# Mutating a helical minibinder against a DUF59 protein

This site on a DUF59 domain-containing protein from Sphingomonadales poses a problem of mixed chemistry. Nonpolar proline, valine and methionine side chains lie beside histidine, hydroxyl groups and charged loop residues, so a binder has to cover the greasy surface without leaving polar groups buried and unpaired.

The target sequence: MNGAGGLVAEIEARLDAILDPCSVAMRDPMGLVEMGLVEDIAIATDGAVTVTLCLTDTSCVHFAGIAAYIKDALLPLAGVSSVDIAHTLDTIWTDERIRRRA

The starting 92-residue minibinder: NSPSRREKFYLLHAITLAVLIMAVYPGESEEEVEEFMEEHEDELGEVARRYIREEIKHYKKNPEELREHIRRHPELAREALKLIREFRRRRQ

The predicted pose of the binder on its target:
Amino acid sequence: MNGAGGLVAEIEARLDAILDPCSVAMRDPMGLVEMGLVEDIAIATDGAVTVTLCLTDTSCVHFAGIAAYIKDALLPLAGVSSVDIAHTLDTIWTDERIRRRA
Amino acid sequence: NSPSRREKFYLLHAITLAVLIMAVYPGESEEEVEEFMEEHEDELGEVARRYIREEIKHYKKNPEELREHIRRHPELAREALKLIREFRRRRQ
Repeated sequence: MNGAGGLVAEIEARLDAILDPCSVAMRDPMGLVEMGLVEDIAIATDGAVTVTLCLTDTSCVHFAGIAAYIKDALLPLAGVSSVDIAHTLDTIWTDERIRRRA
Repeated sequence: NSPSRREKFYLLHAITLAVLIMAVYPGESEEEVEEFMEEHEDELGEVARRYIREEIKHYKKNPEELREHIRRHPELAREALKLIREFRRRRQ
């Protein structure tokens, strides 16, 4: 069994398969990780996962939809007992957070 | 962050909030909500429409969460209400 590093990588891959609706509306589709929306991934020893998002707008109405897709993607993973999604207000999203290679 | 990009994201969020208000609270039929989304298809895109379906399910079960979002974001709510009023006016 791979350690927590393997699970983190799998979580990142699954998060990045979820497309950000703002990026698609801009006709430049990006996953949640590529768009810089994932601020932190924390995995407790009991398997509780917390994903902290930095959204493009503090008034983002899509938070509930993003949270639902994240839960659906991560709950089936071995080693994941629960999934919680938080939204940070301490970091402001900017284009500099986009991680797409040119 | 460029003002043009922030303005586009803000507009997308205002359109989405307008859809949620019309779909979750009484006033518009499902057909009218779908028509509104079609009128704003260029701004929304395919993925936002899928998200909106999940968000409608969530807020129908938790309508107070949507009310709280509206209360916390009055400028966005005003923009959403402008869009709804324009939609209703066009249909008279």

All structures and effects on binding were computed, and none was checked by experiment. Each variant was made from the working design, the best one so far, and compared with it.

## K8Y, F9L and H69F

Together, K8Y, F9L and H69F were predicted to be beneficial and were carried forward. On binder helix 1, Tyr8 lay against target Met26 as lysine had, while Leu9 kept only Met26 from phenylalanine's broad footprint. On helix 4, Phe69 gave up histidine's hydrogen bond to the target Ser59 backbone and covered target Cys60 and Val61. A nonpolar ring plausibly suited that patch, but no mutation was isolated here.

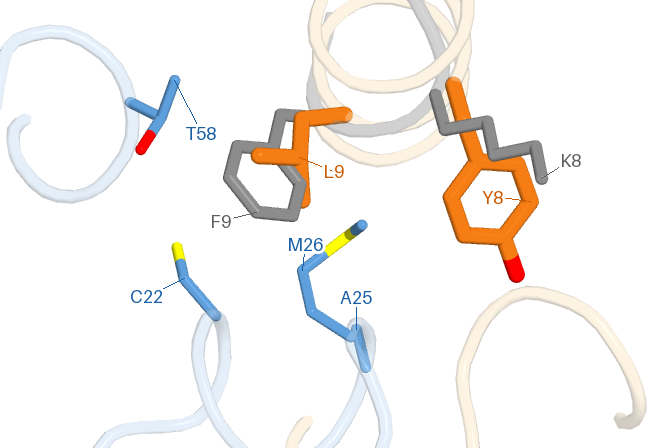
F9L and K8Y near target Cys22, Ala25, Met26 and Thr58, with the old binder overlaid on the new pose, old side chains gray, new ones orange and target residues blue. These views use one predicted model apiece and draw its polar contacts as dashes; a bond that most other predictions lack is treated as absent in the text.

## A48G

A48G was expected to help and joined the working design. Ala48, on binder helix 3, had only grazed target Pro21 and His62, and glycine made no lasting contact. Removing the methyl may have eased crowding, though the contacts did not explain the gain.

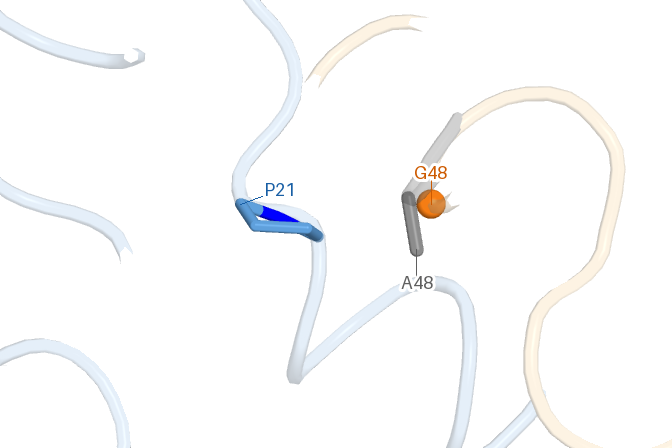
A48G beside target Pro21.

## L12F

The L12F mutation was predicted to be beneficial and was kept. Leucine on binder helix 1 had scarcely reached target Ala25, whereas phenylalanine rested against Pro21, Ala25 and His62. Neighboring binder His13 also gained a hydrogen bond to target His62. The larger, flat side chain probably filled space that leucine had left open.

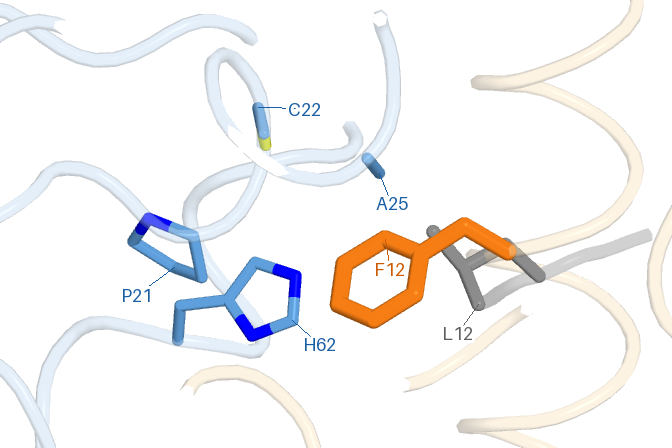
L12F among target Pro21, Cys22, Ala25 and His62.

## F12W, V47L and H73S

Combining F12W, V47L and H73S was expected to hurt severely, so the working design stood. Binder Trp12 kept phenylalanine's partners and added target Cys22. Leu47, on binder helix 3, exchanged target Val24 for Tyr69, and Ser73, in a binder loop, lost histidine's hydrogen bond and packing with target Asp57. Either the added bulk or the missing polar contact could have been responsible.

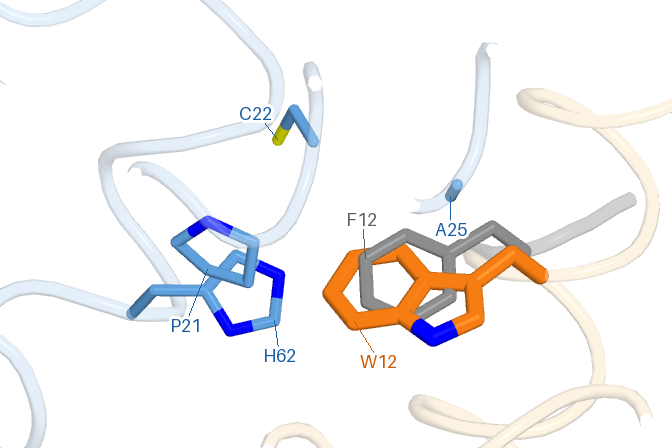
F12W with target Pro21, Cys22, Ala25 and His62.

## F12T

F12T was predicted to be deleterious and was dropped. Threonine made no steady contact where binder Phe12 had covered target Pro21, Ala25 and His62, and binder His13 lost its hold on that histidine. As with leucine, the side chain seemed too small to span the gap.

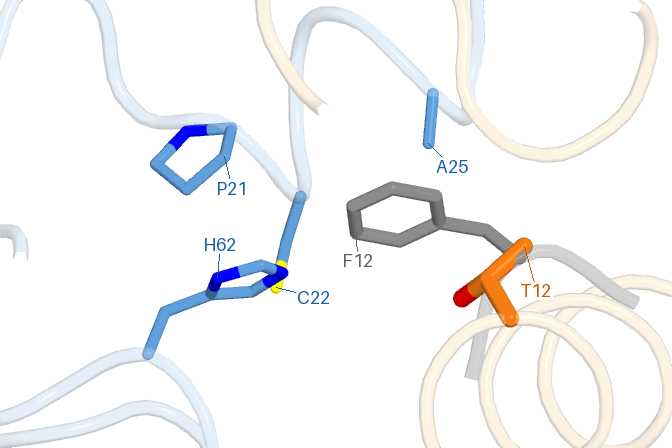
F12T facing target Pro21, Cys22, Ala25 and His62.

## L9M

The L9M variant was expected to hurt binding and was set aside. Methionine touched target Cys22 and Met26 just as leucine had, although binder Arg5 slipped off target Met26 and binder Glu54 off target Tyr69. Ordering a more flexible side chain may have carried a cost, but the local contacts gave no clear reason.

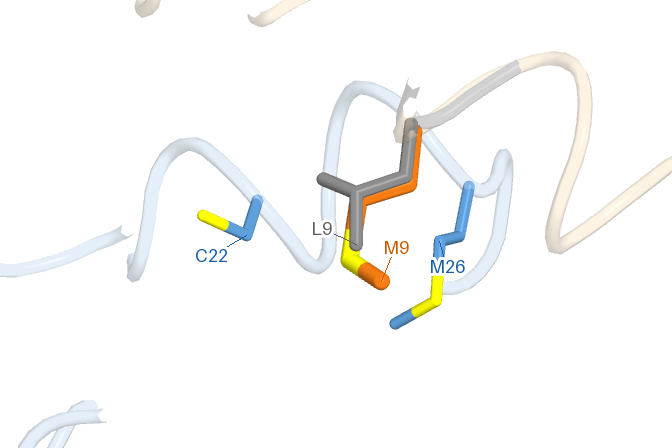
L9M next to target Cys22 and Met26.

## E39D

E39D was predicted to be neutral and was not adopted. Neither acid at this position on binder helix 2 engaged the target steadily, which likely explained why shortening it mattered little.

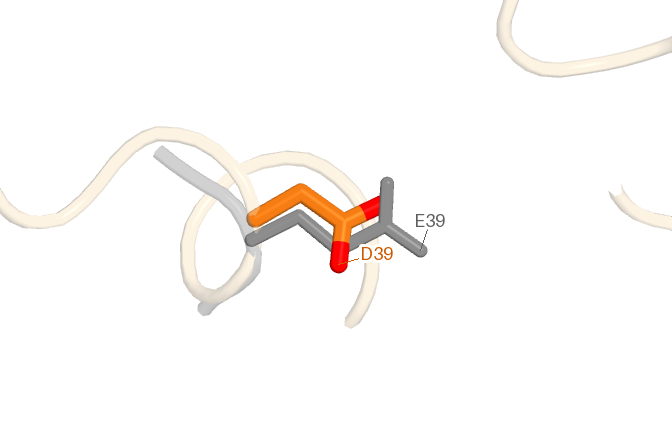
E39D, with no target residue close enough to draw.

## F12W, Y51W and E54K

The combination of F12W, Y51W and E54K was predicted to be strongly deleterious and was discarded. The complex could not be modeled reliably, leaving the new contacts unknown. Beforehand, Tyr51 on binder helix 3 had hydrogen-bonded to the target Leu19 backbone, and binder Glu54 had leaned on target Ala68 and Tyr69. Tryptophans at binder positions 12 and 51 might have crowded target Pro21, which both original rings touched, but the charge reversal could also have contributed.

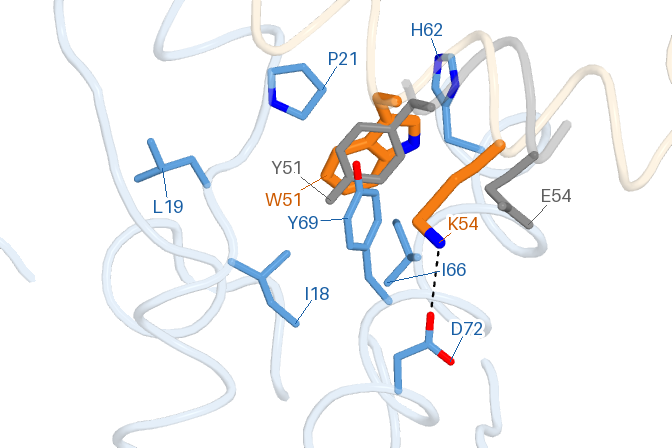
Y51W and E54K with target Ile18, Leu19, Pro21, His62, Ile66, Tyr69 and Asp72.

## E55T

E55T was expected to hurt greatly, and glutamate stayed. From binder helix 3, Glu55 had packed against target His62 and hydrogen-bonded to it. Threonine bonded to the target Gly65 backbone instead, and binder His13 also lost contact with His62. The short side chain apparently undid a polar network around the target histidine.

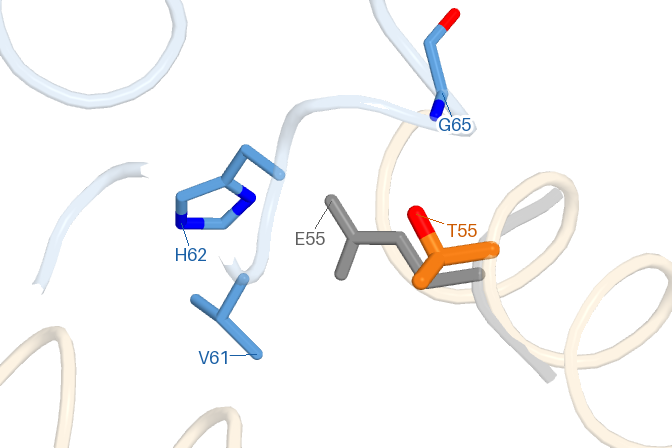
E55T near target Val61, His62 and Gly65.

## L9F, M22K and G45Q

A variant with L9F, M22K and G45Q was predicted to be beneficial and became the working design. Restored binder Phe9 added target Thr58 to leucine's contacts with Cys22 and Met26. Gln45, in a binder loop, reached target Val24 where glycine had made no steady contact, while binder position 22 stayed off the interface. Fuller coverage of the target may explain the gain, though the individual contributions were not separated.

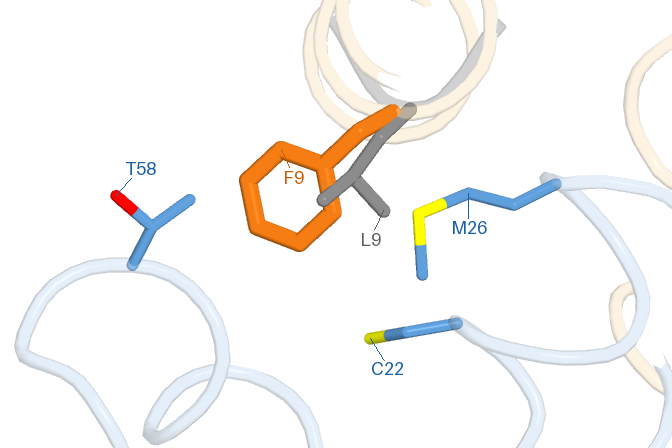
L9F against target Cys22, Met26 and Thr58.

## Y51Q

Y51Q was expected to hurt and was not retained. Binder Tyr51 had combined its bond to the target Leu19 backbone with packing against target Pro21, Gly65, Ile66 and Tyr69. Glutamine found a hydrogen bond to target His62 but abandoned Leu19, Ile66 and Tyr69. The new bond seemingly could not replace a ring that covered nonpolar surface and also carried a hydroxyl.

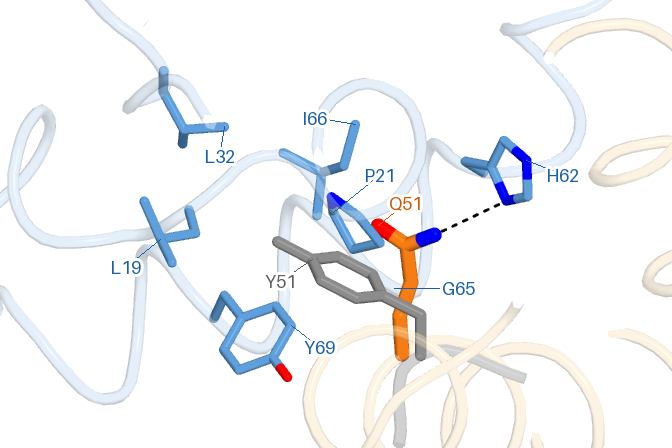
Y51Q amid target Leu19, Pro21, Leu32, His62, Gly65, Ile66 and Tyr69.

## H13D

The prediction for H13D was strongly deleterious, so histidine remained. Binder His13 had nestled against target Cys22, Thr58 and His62, hydrogen-bonding to the last. Aspartate bonded to target Thr58, Ser59 and His62 but no longer packed against Cys22 or His62, and binder Phe9 left target Met26. The cost of stripping water from a carboxylate may have outweighed the added bonds.

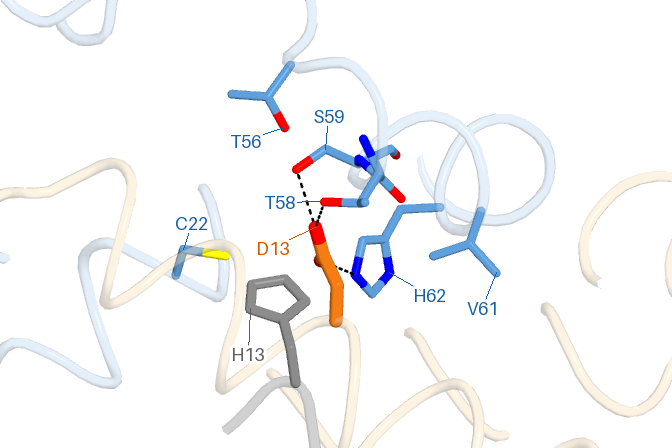
H13D with target Cys22, Thr56, Thr58, Ser59, Val61 and His62.

## F69L

F69L was predicted to be deleterious and was left out. The ring of binder Phe69 had spanned target Thr58, Cys60 and Val61, while leucine reached only Val61. This suggested that breadth mattered here as well as nonpolar character.

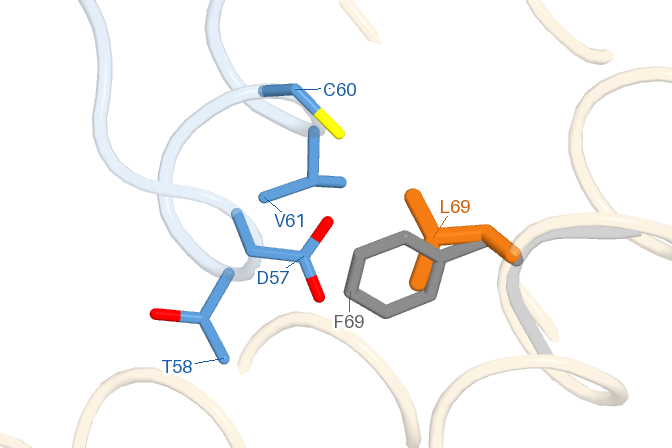
F69L beside target Asp57, Thr58, Cys60 and Val61.

## E55T on the updated working design

With Phe9, Lys22 and Gln45 now in the binder, E55T was again expected to hurt severely and was rejected. Threonine merely brushed target Val61, His62 and Gly65, and the hydrogen bonds to His62 from binder positions 55 and 13 disappeared. The repeat strengthened the case for this network.

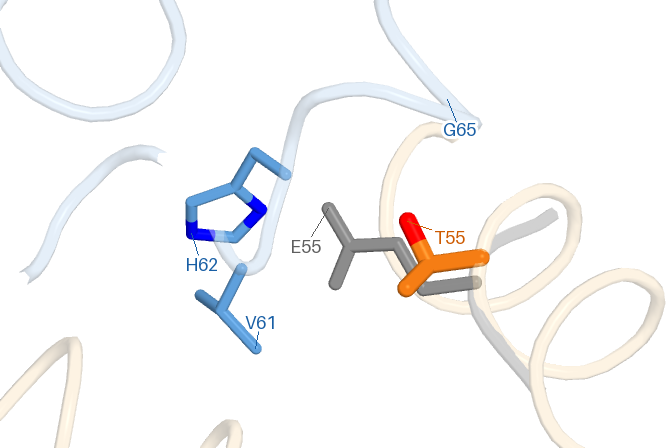
E55T alongside target Val61, His62 and Gly65.

## E55D

E55D was predicted to be deleterious, though less so than E55T, and was not kept. Aspartate preserved the hydrogen bond to target His62 and added one to the target Gly65 backbone. However, it lacked glutamate's packing against His62, and binder His13 again let go of that residue. Reach therefore appeared to matter along with charge.

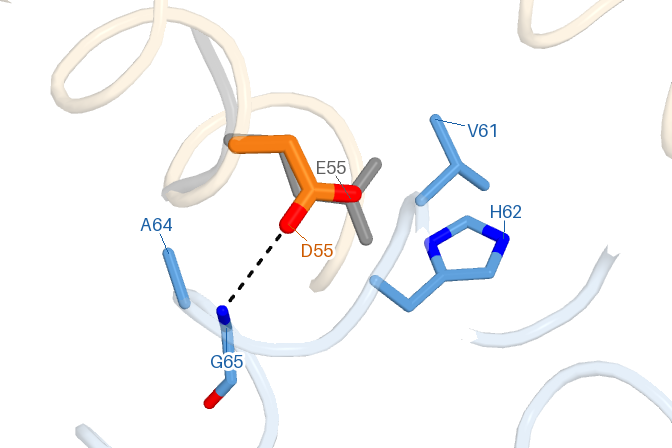
E55D near target Val61, His62, Ala64 and Gly65.

## V47W

The V47W mutation was expected to hurt substantially, so valine stayed. Binder Val47 had sat against target Leu19, Pro21 and Val24, and tryptophan traded Leu19 for Ala25. Binder Gln45 lost target Val24, and binder Asp42 lost its salt bridge to target Arg27. The bulky indole probably pushed this stretch of the binder out of position.

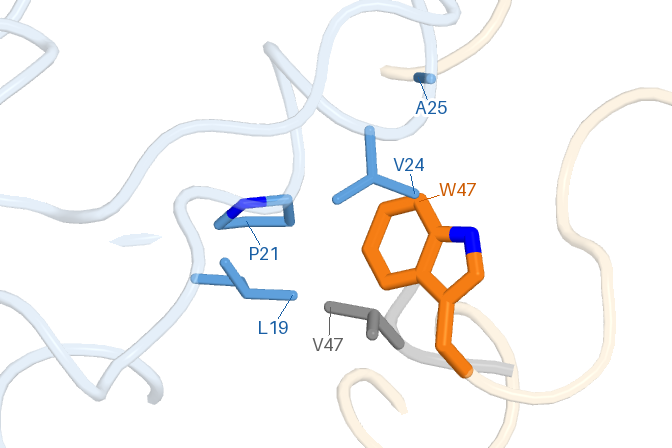
V47W with target Leu19, Pro21, Val24 and Ala25.

## D42E

D42E was expected to make no real difference, and the working design was unchanged. On binder helix 2, either acid formed a salt bridge with target Arg27, and the binder backbone kept its hydrogen bond to that residue. The flexible arginine presumably accommodated both lengths.

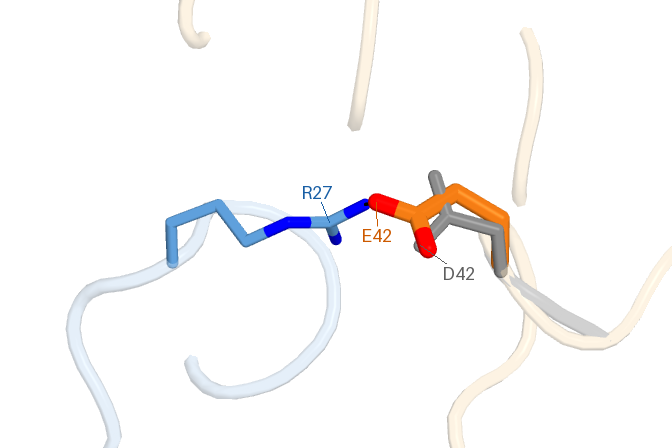
D42E beside target Arg27.

## The resulting design

The best design overall came from the L9F, M22K and G45Q variant. It differed from the start by K8Y, L12F, M22K, G45Q, A48G and H69F, with binder position 9 back at phenylalanine. Its interface was modeled with confidence, and it was predicted to be far better than the starting design.

Its sequence: NSPSRREYFYLFHAITLAVLIKAVYPGESEEEVEEFMEEHEDELQEVGRRYIREEIKHYKKNPEELREFIRRHPELAREALKLIREFRRRRQ

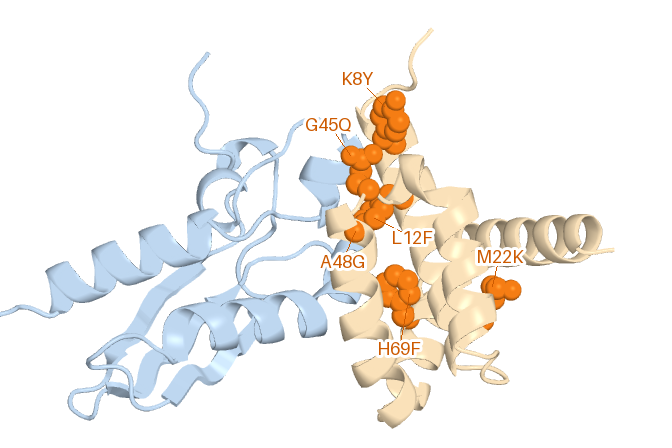
The whole final complex, with the target pale blue, the binder pale orange and side chains that differ from the start as orange spheres.

## What the predictions favored

The predictions favored aromatic rings of moderate size over the target's nonpolar patches. Binder Phe12 and Tyr51 shared target Pro21, binder Phe69 covered target Thr58, Cys60 and Val61, and smaller replacements at each position were expected to hurt. Binder Tyr8, Phe9 and Gln45 extended the coverage, though their support came only from combined mutations. Elsewhere on binder helix 3, compact residues were preferred, with valine at 47 and glycine at 48.

The favored polar arrangement centered on target His62, held by binder His13 and the long acidic side chain of Glu55. Acid length mattered little at binder positions 39 and 42. The predictions argued against shortening binder Glu55, placing aspartate at 13, using methionine at 9 or forcing tryptophan into 47. Tryptophan at binder positions 12 and 51 was also suspect, but appeared only in combinations.